Student: A lone cysteine sits beside a largely hydrophobic, helical patch on our target, a bacterial STAS domain-containing protein.

The target sequence is MKNFDNGYLQIILTRKGGAVSMSWQGKSDDSNPSVSLNPYLEQLVNELKGDELFIEYNTLKYMNSSTVMPIMQFMKNLEAGGIKTMITYDSGSDWQRATFSALQALSCIMNNITVKAI

The starting minibinder, 66 residues long, is MSEEELARRLKEAAKRSPLAVLRVVEEFIKENAGDKDKVRFGDILLDALEFYLRGQIEEEEAEEEQ

In silico complex, binder last:
């Protein structure tokens, strides 16, 4: 498993046994972030089968609206792959709360994804 | 409508059909049309659900045709 780093957005992975932590850091402001994020995240889903995943969005400084799509695709792929996933976001951040509270509601109809405010 | 009630309605609707799930969010947006924060929340959620459920909706429509 390798990290993502395009100079302004970093996704950092740490493995401890059967658990993987993923931290989103920096800023996602690419006009079409799916081009780079979708293949990266799809490869990770294939590598994560049998693992538990913890995704930290609370460390992300900024995300444009275009970045929501690759995140939703990632969530859909994790769910389809049966990968138990906990997603955390910063409810004290207005933009994180606005976006991730909606994704938290989406997760209500999923079996493997939990979205939690911190 | 509270977030807990919305979650309950979404889970109930998911037992019936993917289109029922989308209707719950559409009703939420209509019920809260005067609240800009809730309308924004509902719009994001609707887009997310349409994306997530697209394949299931297509399968359901194909089965109805047969």
């Amino acid at each position: 498993m390798k990290n993502f780093d395009n100079g302004y957005l970093q996704i950092i992975l740490t493995r401890k046994g059967g658990a993987v932590s993923m931290s989103w850091q920096g800023k996602s402001d690419d006009s079409n972030p799916s081009v780079s994020l979708n293949p990266y995240l799809e490869q990770l889903v294939n590598e994560l089968k049998g693992d538990e995943l913890f995704i930290e969005y609370n460390t992300l400084k900024y995300m444009n609206s275009s970045t929501v799509m690759p995140i939703m695709q990632f969530m859909k792929n994790l769910e389809a792959g049966g990968i138990k996933t906990m997603i955390t976001y910063d409810s004290g951040s207005d933009w994180q709360r606005a976006t991730f509270s909606a994704l938290q509601a989406l997760s209500c109809i999923m079996n493997n994804i939990t979205v939690k405010a911190i | 409508m509270s977030e807990e009630e919305l979650a309950r309605r979404l889970k109930e609707a998911a037992k019936r059909s993917p289109l029922a799930v989308l209707r719950v969010v559409e009703e939420f947006i209509k019920e809260n049309a005067g609240d800009k924060d809730k309308v924004r929340f509902g719009d994001i959620l609707l887009d997310a659900l349409e994306f997530y459920l697209r394949g299931q909706i297509e399968e359901e429509e194909a089965e109805e045709e047969q």

How do they meet?

Tutor: Binder helix 1 touches that cysteine, C108, while helix 3 lies across target M72, A102, L106 and I109. Every structure and binding effect we discuss is a computational prediction rather than a measurement.

Student: Substitutions are always in the binder, then, and their contacts on the target. The first trial is K11→E/Y52→F. K11 touches C108, and Y52 rests against K76, L106, I109 and M110. What happens?

Tutor: The pair is predicted to be severely damaging, leaving no reliable binding pose. Either the charge reversal or the lost hydroxyl could be responsible.

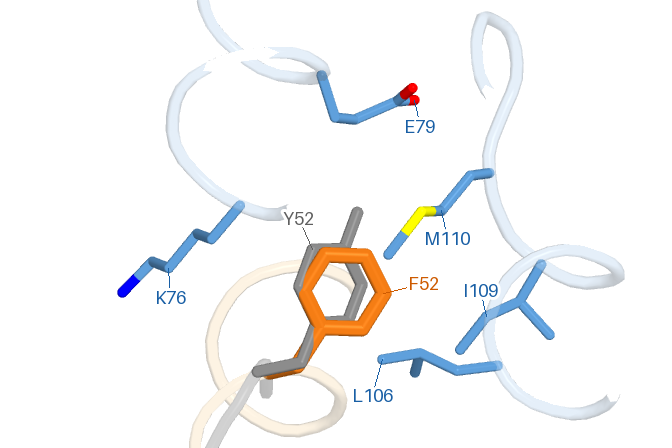
Y52→F is shown near target K76, L106 and M110, with the old side chain gray, the new one orange and target residues blue. These views use one predicted model apiece and draw its polar contacts as dashes; a bond that most other predictions lack is treated as absent in the text.

Student: What about F41→T/L45→I in helix 3? F41 covers S101 and A102, and L45 meets A102, A105 and L106.

Tutor: Heavy damage is predicted, and the binder's placement becomes uncertain. Both new residues branch near the backbone and may cover these small target residues poorly.

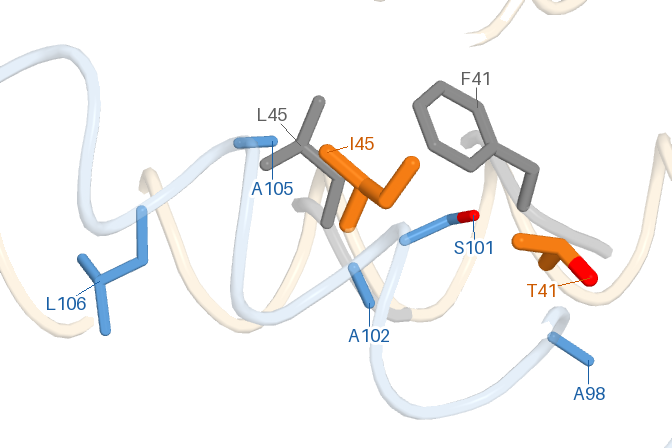
F41→T/L45→I is shown with target S101, A102, A105 and L106.

Student: In V21→Y/R40→V/Y52→F, helix 2's V21 grazes I109, R40 brushes A98, and Y52 lies between K76 and the I109 patch.

Tutor: These are predicted to be very damaging, with no dependable pose. Y52→F appears in a second loss, which casts suspicion on it without isolating it.

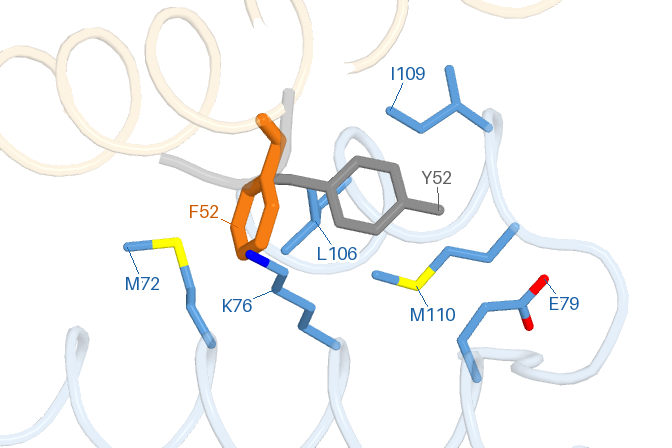
Y52→F appears beside target M72, K76, E79 and I109.

Student: And L49→P/F51→A? L49 contacts L106 and I109, while F51 spreads over M69, M72, Q73 and K76.

Tutor: The predicted damage is large, and no clear complex forms. Proline probably disrupts helix 3, while alanine gives up a broad aromatic surface.

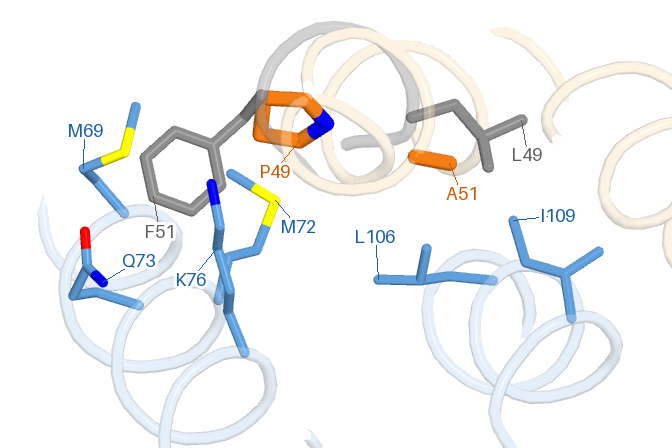
L49→P/F51→A is laid onto the earlier pose, near target M69, M72 and L106.

Student: F41→L/L49→N changes the ring over S101 and A102 and the leucine against L106 and I109.

Tutor: That combination is predicted to be strongly damaging. There is no trustworthy pose to inspect, though a polar amide may sit badly beside hydrophobic residues.

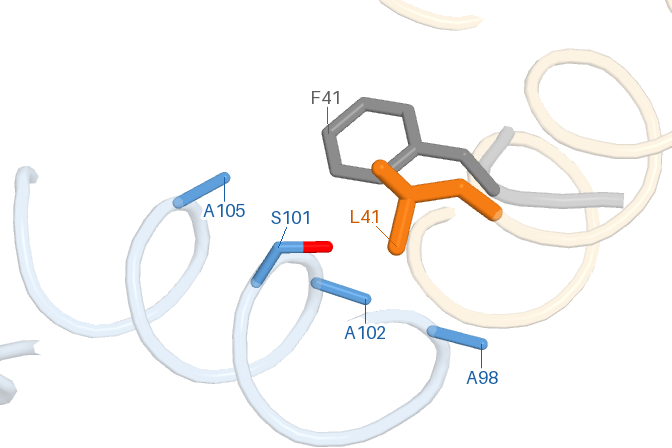
F41→L is overlaid on the earlier pose, beside target S101, A102 and A105.

Student: How does A14→E/V21→I/F41→L fare? A14 in helix 1 sits against I109, which V21 skims, and F41 covers S101 and A102.

Tutor: It is predicted to be severely damaging, with the pose unresolved. A charge pressed against I109 is a plausible cause, but F41→L also recurs.

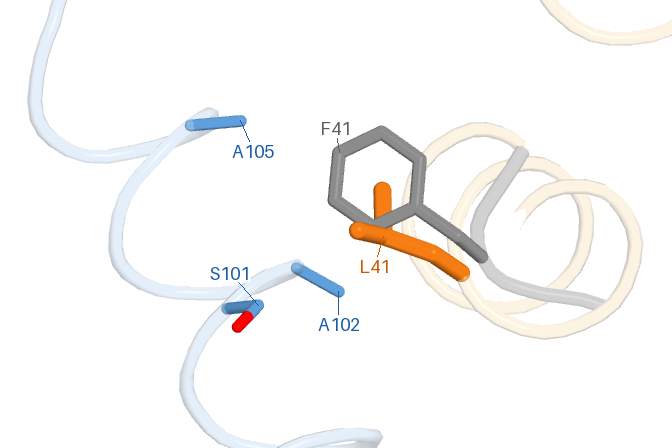
F41→L is drawn with target S101, A102 and A105.

Student: Next is A48→V/L49→I. A48 touches M72, and L49 leans on L106 and I109.

Tutor: This is predicted to be tolerated, with no real gain, so the starting sequence remains the working design. V48 reaches L103 and L106 as well as M72, but I49 only grazes L106 and binder L45 loses it. Gains and losses may cancel.

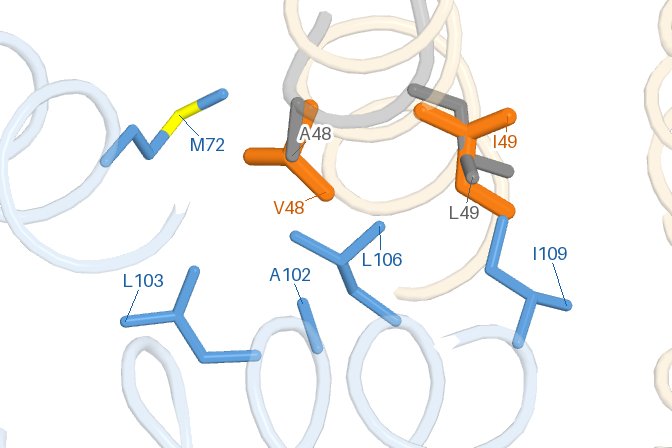
A48→V/L49→I is shown among target M72, L103, L106 and I109.

Student: What of L49→M/L53→K? Both leucines contact I109, and L49 also meets L106.

Tutor: The prediction is heavily damaging, without a settled pose. Lysine may suit the I109 surface poorly, although its effect cannot be separated from methionine's.

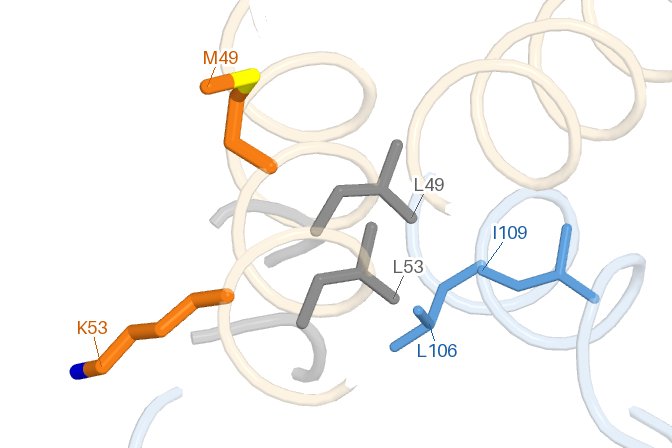
L49→M/L53→K is placed on the earlier pose, next to target L106 and I109.

Student: I44→S/F51→A alters the isoleucine on A102 and the ring across M69, M72, Q73 and K76.

Tutor: Together they are predicted to be very damaging. The binder finds no convincing position, perhaps because so much hydrophobic surface disappears at once.

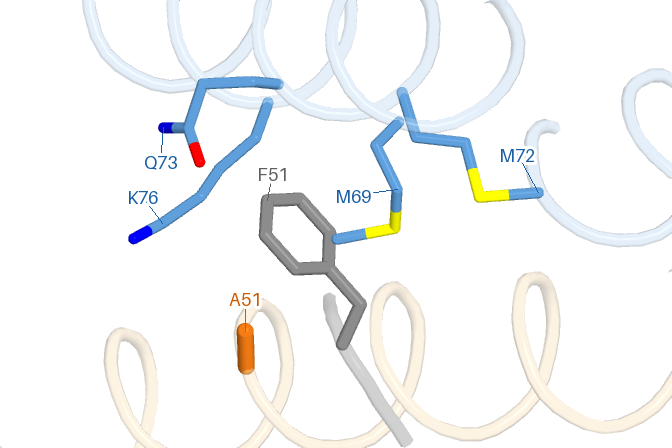
F51→A is shown facing target M69, M72, Q73 and K76.

Student: And D37→E/L49→A? D37 has no lasting target contact, while L49 lies on L106 and I109.

Tutor: This pair is predicted to be advantageous and enters the working design. E37 still has no steady partner, A49 just brushes L106, and binder L10 gains C108. A smaller residue at 49 may let helix 1 settle closer, but neither substitution is tested alone.

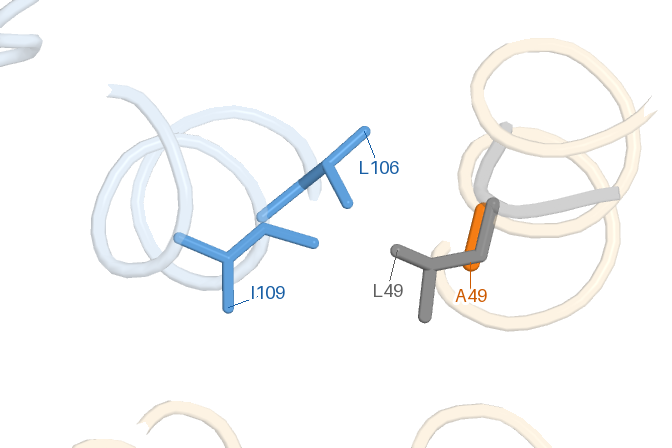
L49→A appears with target L106 and I109.

Student: What does A48→M do by itself? The alanine touches only M72.

Tutor: It is predicted to be advantageous and is carried forward. M48 keeps M72 and extends to T99, A102 and L103, while binder I44 picks up A98. The long, flexible side chain probably fills space between the target helices that alanine leaves empty.

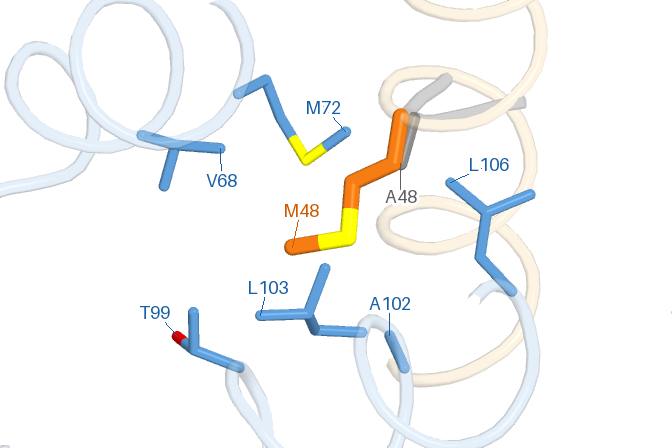
A48→M is shown amid target M72, T99, A102 and L103.

Student: Then comes A7→V/F41→I/E50→R. A7 touches C108, F41 now covers S101, A102 and A105, and E50 has no regular partner.

Tutor: The predictions find this advantageous, so all three join the working design. V7 stays on C108, I41 trades A105 for A98, and R50 makes no steady contact. Better packing or altered charge could contribute, and the credit belongs to the set.

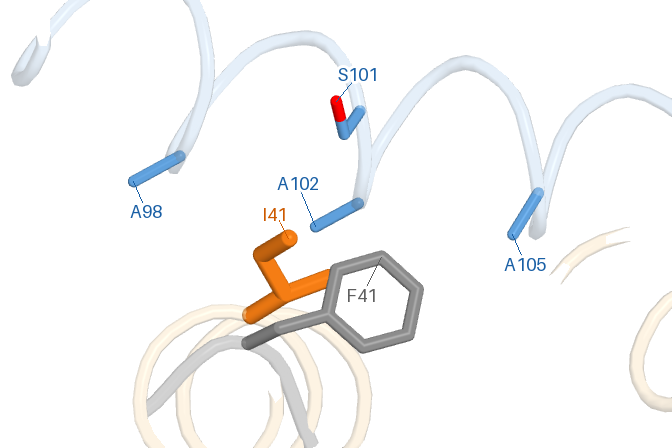
F41→I is drawn against target A98, S101, A102 and A105.

Student: How about D47→Q, at a helix 3 position with no stable target contact?

Tutor: It is predicted to be tolerated, leaving things about level, and is not kept. Q47 touches M69, so an added contact need not bring a benefit.

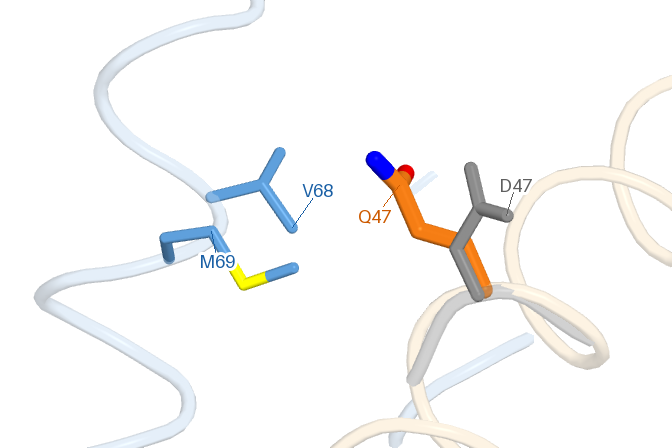
D47→Q is shown near target V68 and M69.

Student: Consider I41→F/M48→Y/Y52→L. I41 meets A98, S101 and A102. M48 now lies among V68, M72, A102 and L103, and Y52 contacts K76, E79, L106, I109 and M110.

Tutor: This set is predicted to be damaging. Y48 keeps its neighbours and hydrogen-bonds to the T99 backbone, but F41 loses A98, and L52 gives up E79, L106 and I109 while gaining M72. Among other shifts, a salt bridge that binder E37 has by now formed with target R97 disappears. The losses apparently outweigh the gains.

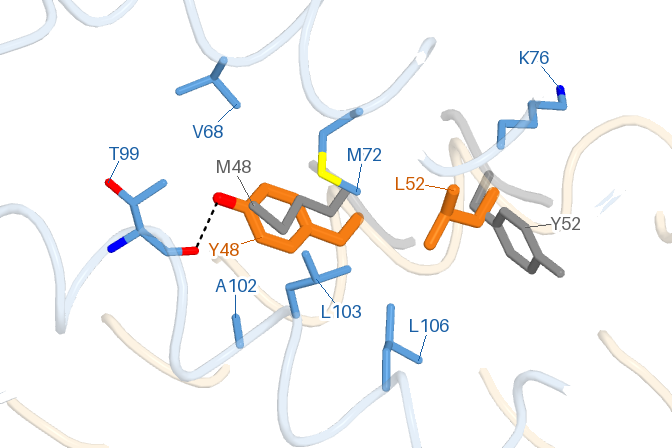
M48→Y/Y52→L appears with target V68, M72, K76 and T99.

Student: And M48→Y alone, replacing the methionine among V68, M72, A102 and L103?

Tutor: It too is predicted to be damaging. Tyrosine retains those contacts and bonds to the T99 backbone, yet binder I41 loses A98. The rigid ring may nudge helix 3 out of its preferred position.

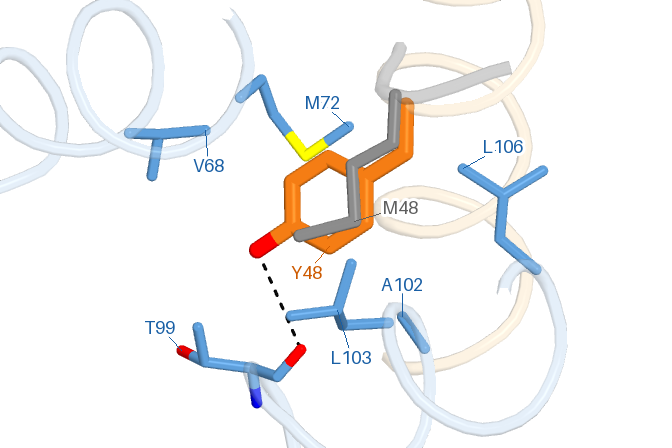
M48→Y is shown among target V68, M72, T99 and L103.

Student: In E3→L/I44→N/G55→P, only I44 starts with steady contacts, to A98, T99 and A102.

Tutor: All three together are predicted to be tolerated, and the working design is unchanged. N44 hydrogen-bonds to the A98 backbone, P55 grazes K76, L3 has no steady partner, and binder M48 regains T99. The hydrogen bond may offset the lost packing.

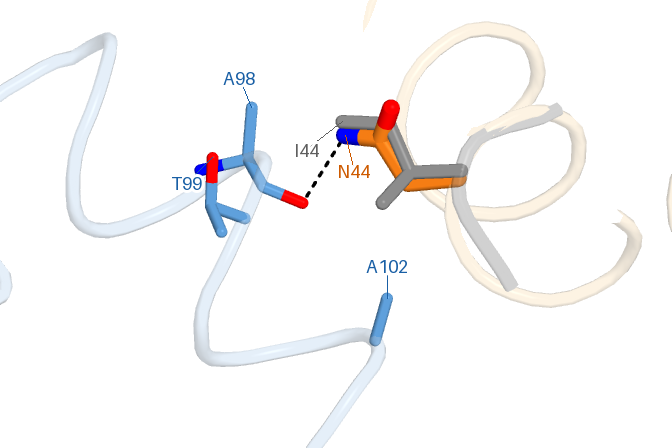
I44→N is drawn beside target A98, T99 and A102.

Student: What about I44→V/L45→H? I44 lies along A98, T99 and A102, and L45 along A102, A105 and L106.

Tutor: Severe damage is predicted, with no reliable pose. Since position 44 accepts asparagine in another combination, polar histidine on a hydrophobic patch is the likelier cause, though unproven.

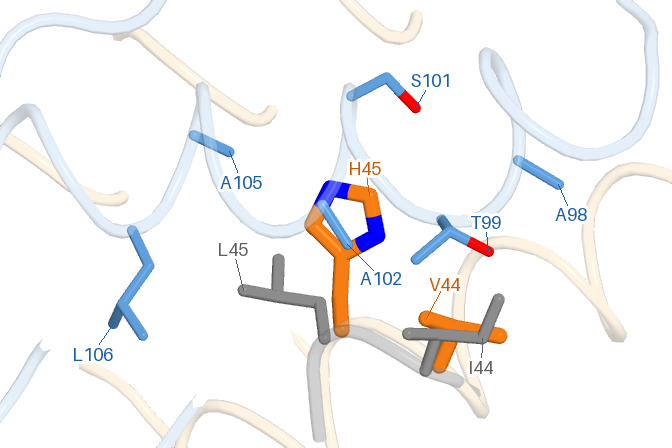
I44→V/L45→H is shown with target A98, A102, A105 and L106.

Student: E37→G/M48→F changes the glutamate paired with R97 and the methionine among V68, M72, A102 and L103.

Tutor: That is predicted to be strongly damaging. The salt bridge vanishes, and F48 keeps M72 but shifts to L106 and M110, while binder F51 gains K76. Glycine may also loosen the helix, and the ring may not fit where methionine does.

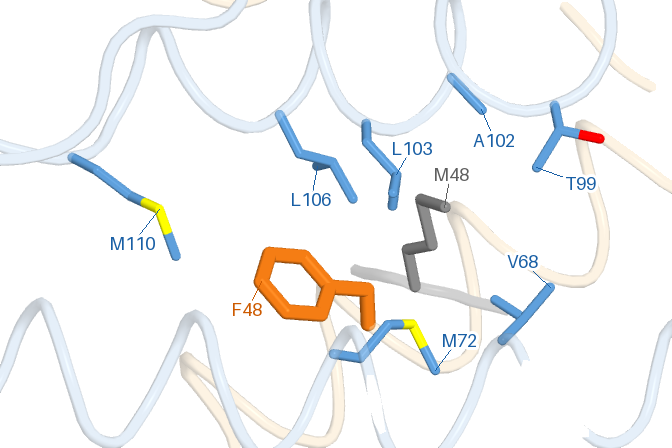
M48→F appears amid target M72, L103, L106 and M110.

Student: And E31→R/D47→Q, in helices 2 and 3? Neither original residue contacts the target consistently.

Tutor: The pair is predicted to be tolerated, with essentially no change, and is not adopted. R31 finds no steady partner and Q47 only skims V68, so both seem peripheral.

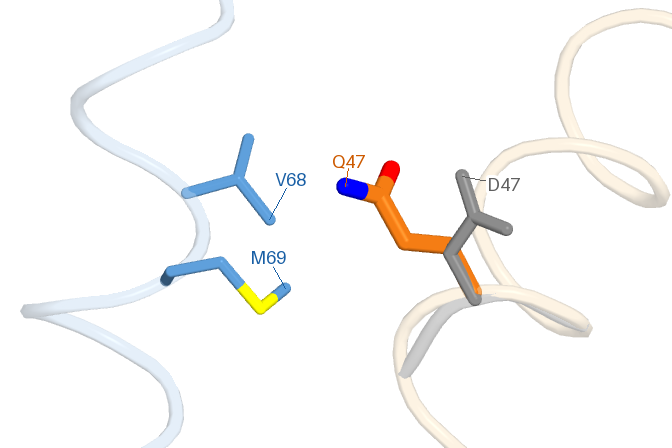
D47→Q is shown alongside target V68 and M69.

Student: Which design is best overall?

Tutor: The working design carrying A7→V/D37→E/F41→I/A48→M/L49→A/E50→R. It is predicted to be far better than the start, and its interface is modelled with confidence.

Its sequence is MSEEELVRRLKEAAKRSPLAVLRVVEEFIKENAGDKEKVRIGDILLDMARFYLRGQIEEEEAEEEQ

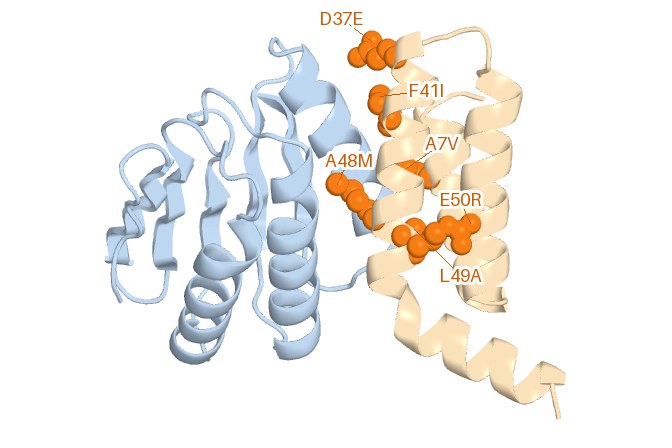
The whole final complex shows the target in pale blue, the binder in pale orange and side chains that differ from the start as orange spheres.

Student: So what does this target want from a binder?

Tutor: The predictions favor a mostly hydrophobic face on helix 3. The clearest preference is flexible methionine at 48, reaching target V68, M72, A102 and L103, where it beats both alanine and tyrosine in direct comparisons. Aliphatic I41, I44 and L45 surround target A102, while aromatic F51 and Y52 cover the regions around M72 and I109. On helix 1, V7, L10 and K11 gather around target C108, and small A14 meets I109. At the edge, E37 pairs with target R97, and alanine suffices at binder position 49.

They disfavor aromatic rings at 48. With less certainty, because the substitutions come in combinations, they also argue against shrinking F51, replacing Y52, putting proline in the middle of helix 3, or placing polar or charged side chains at binder positions 14, 45 and 53.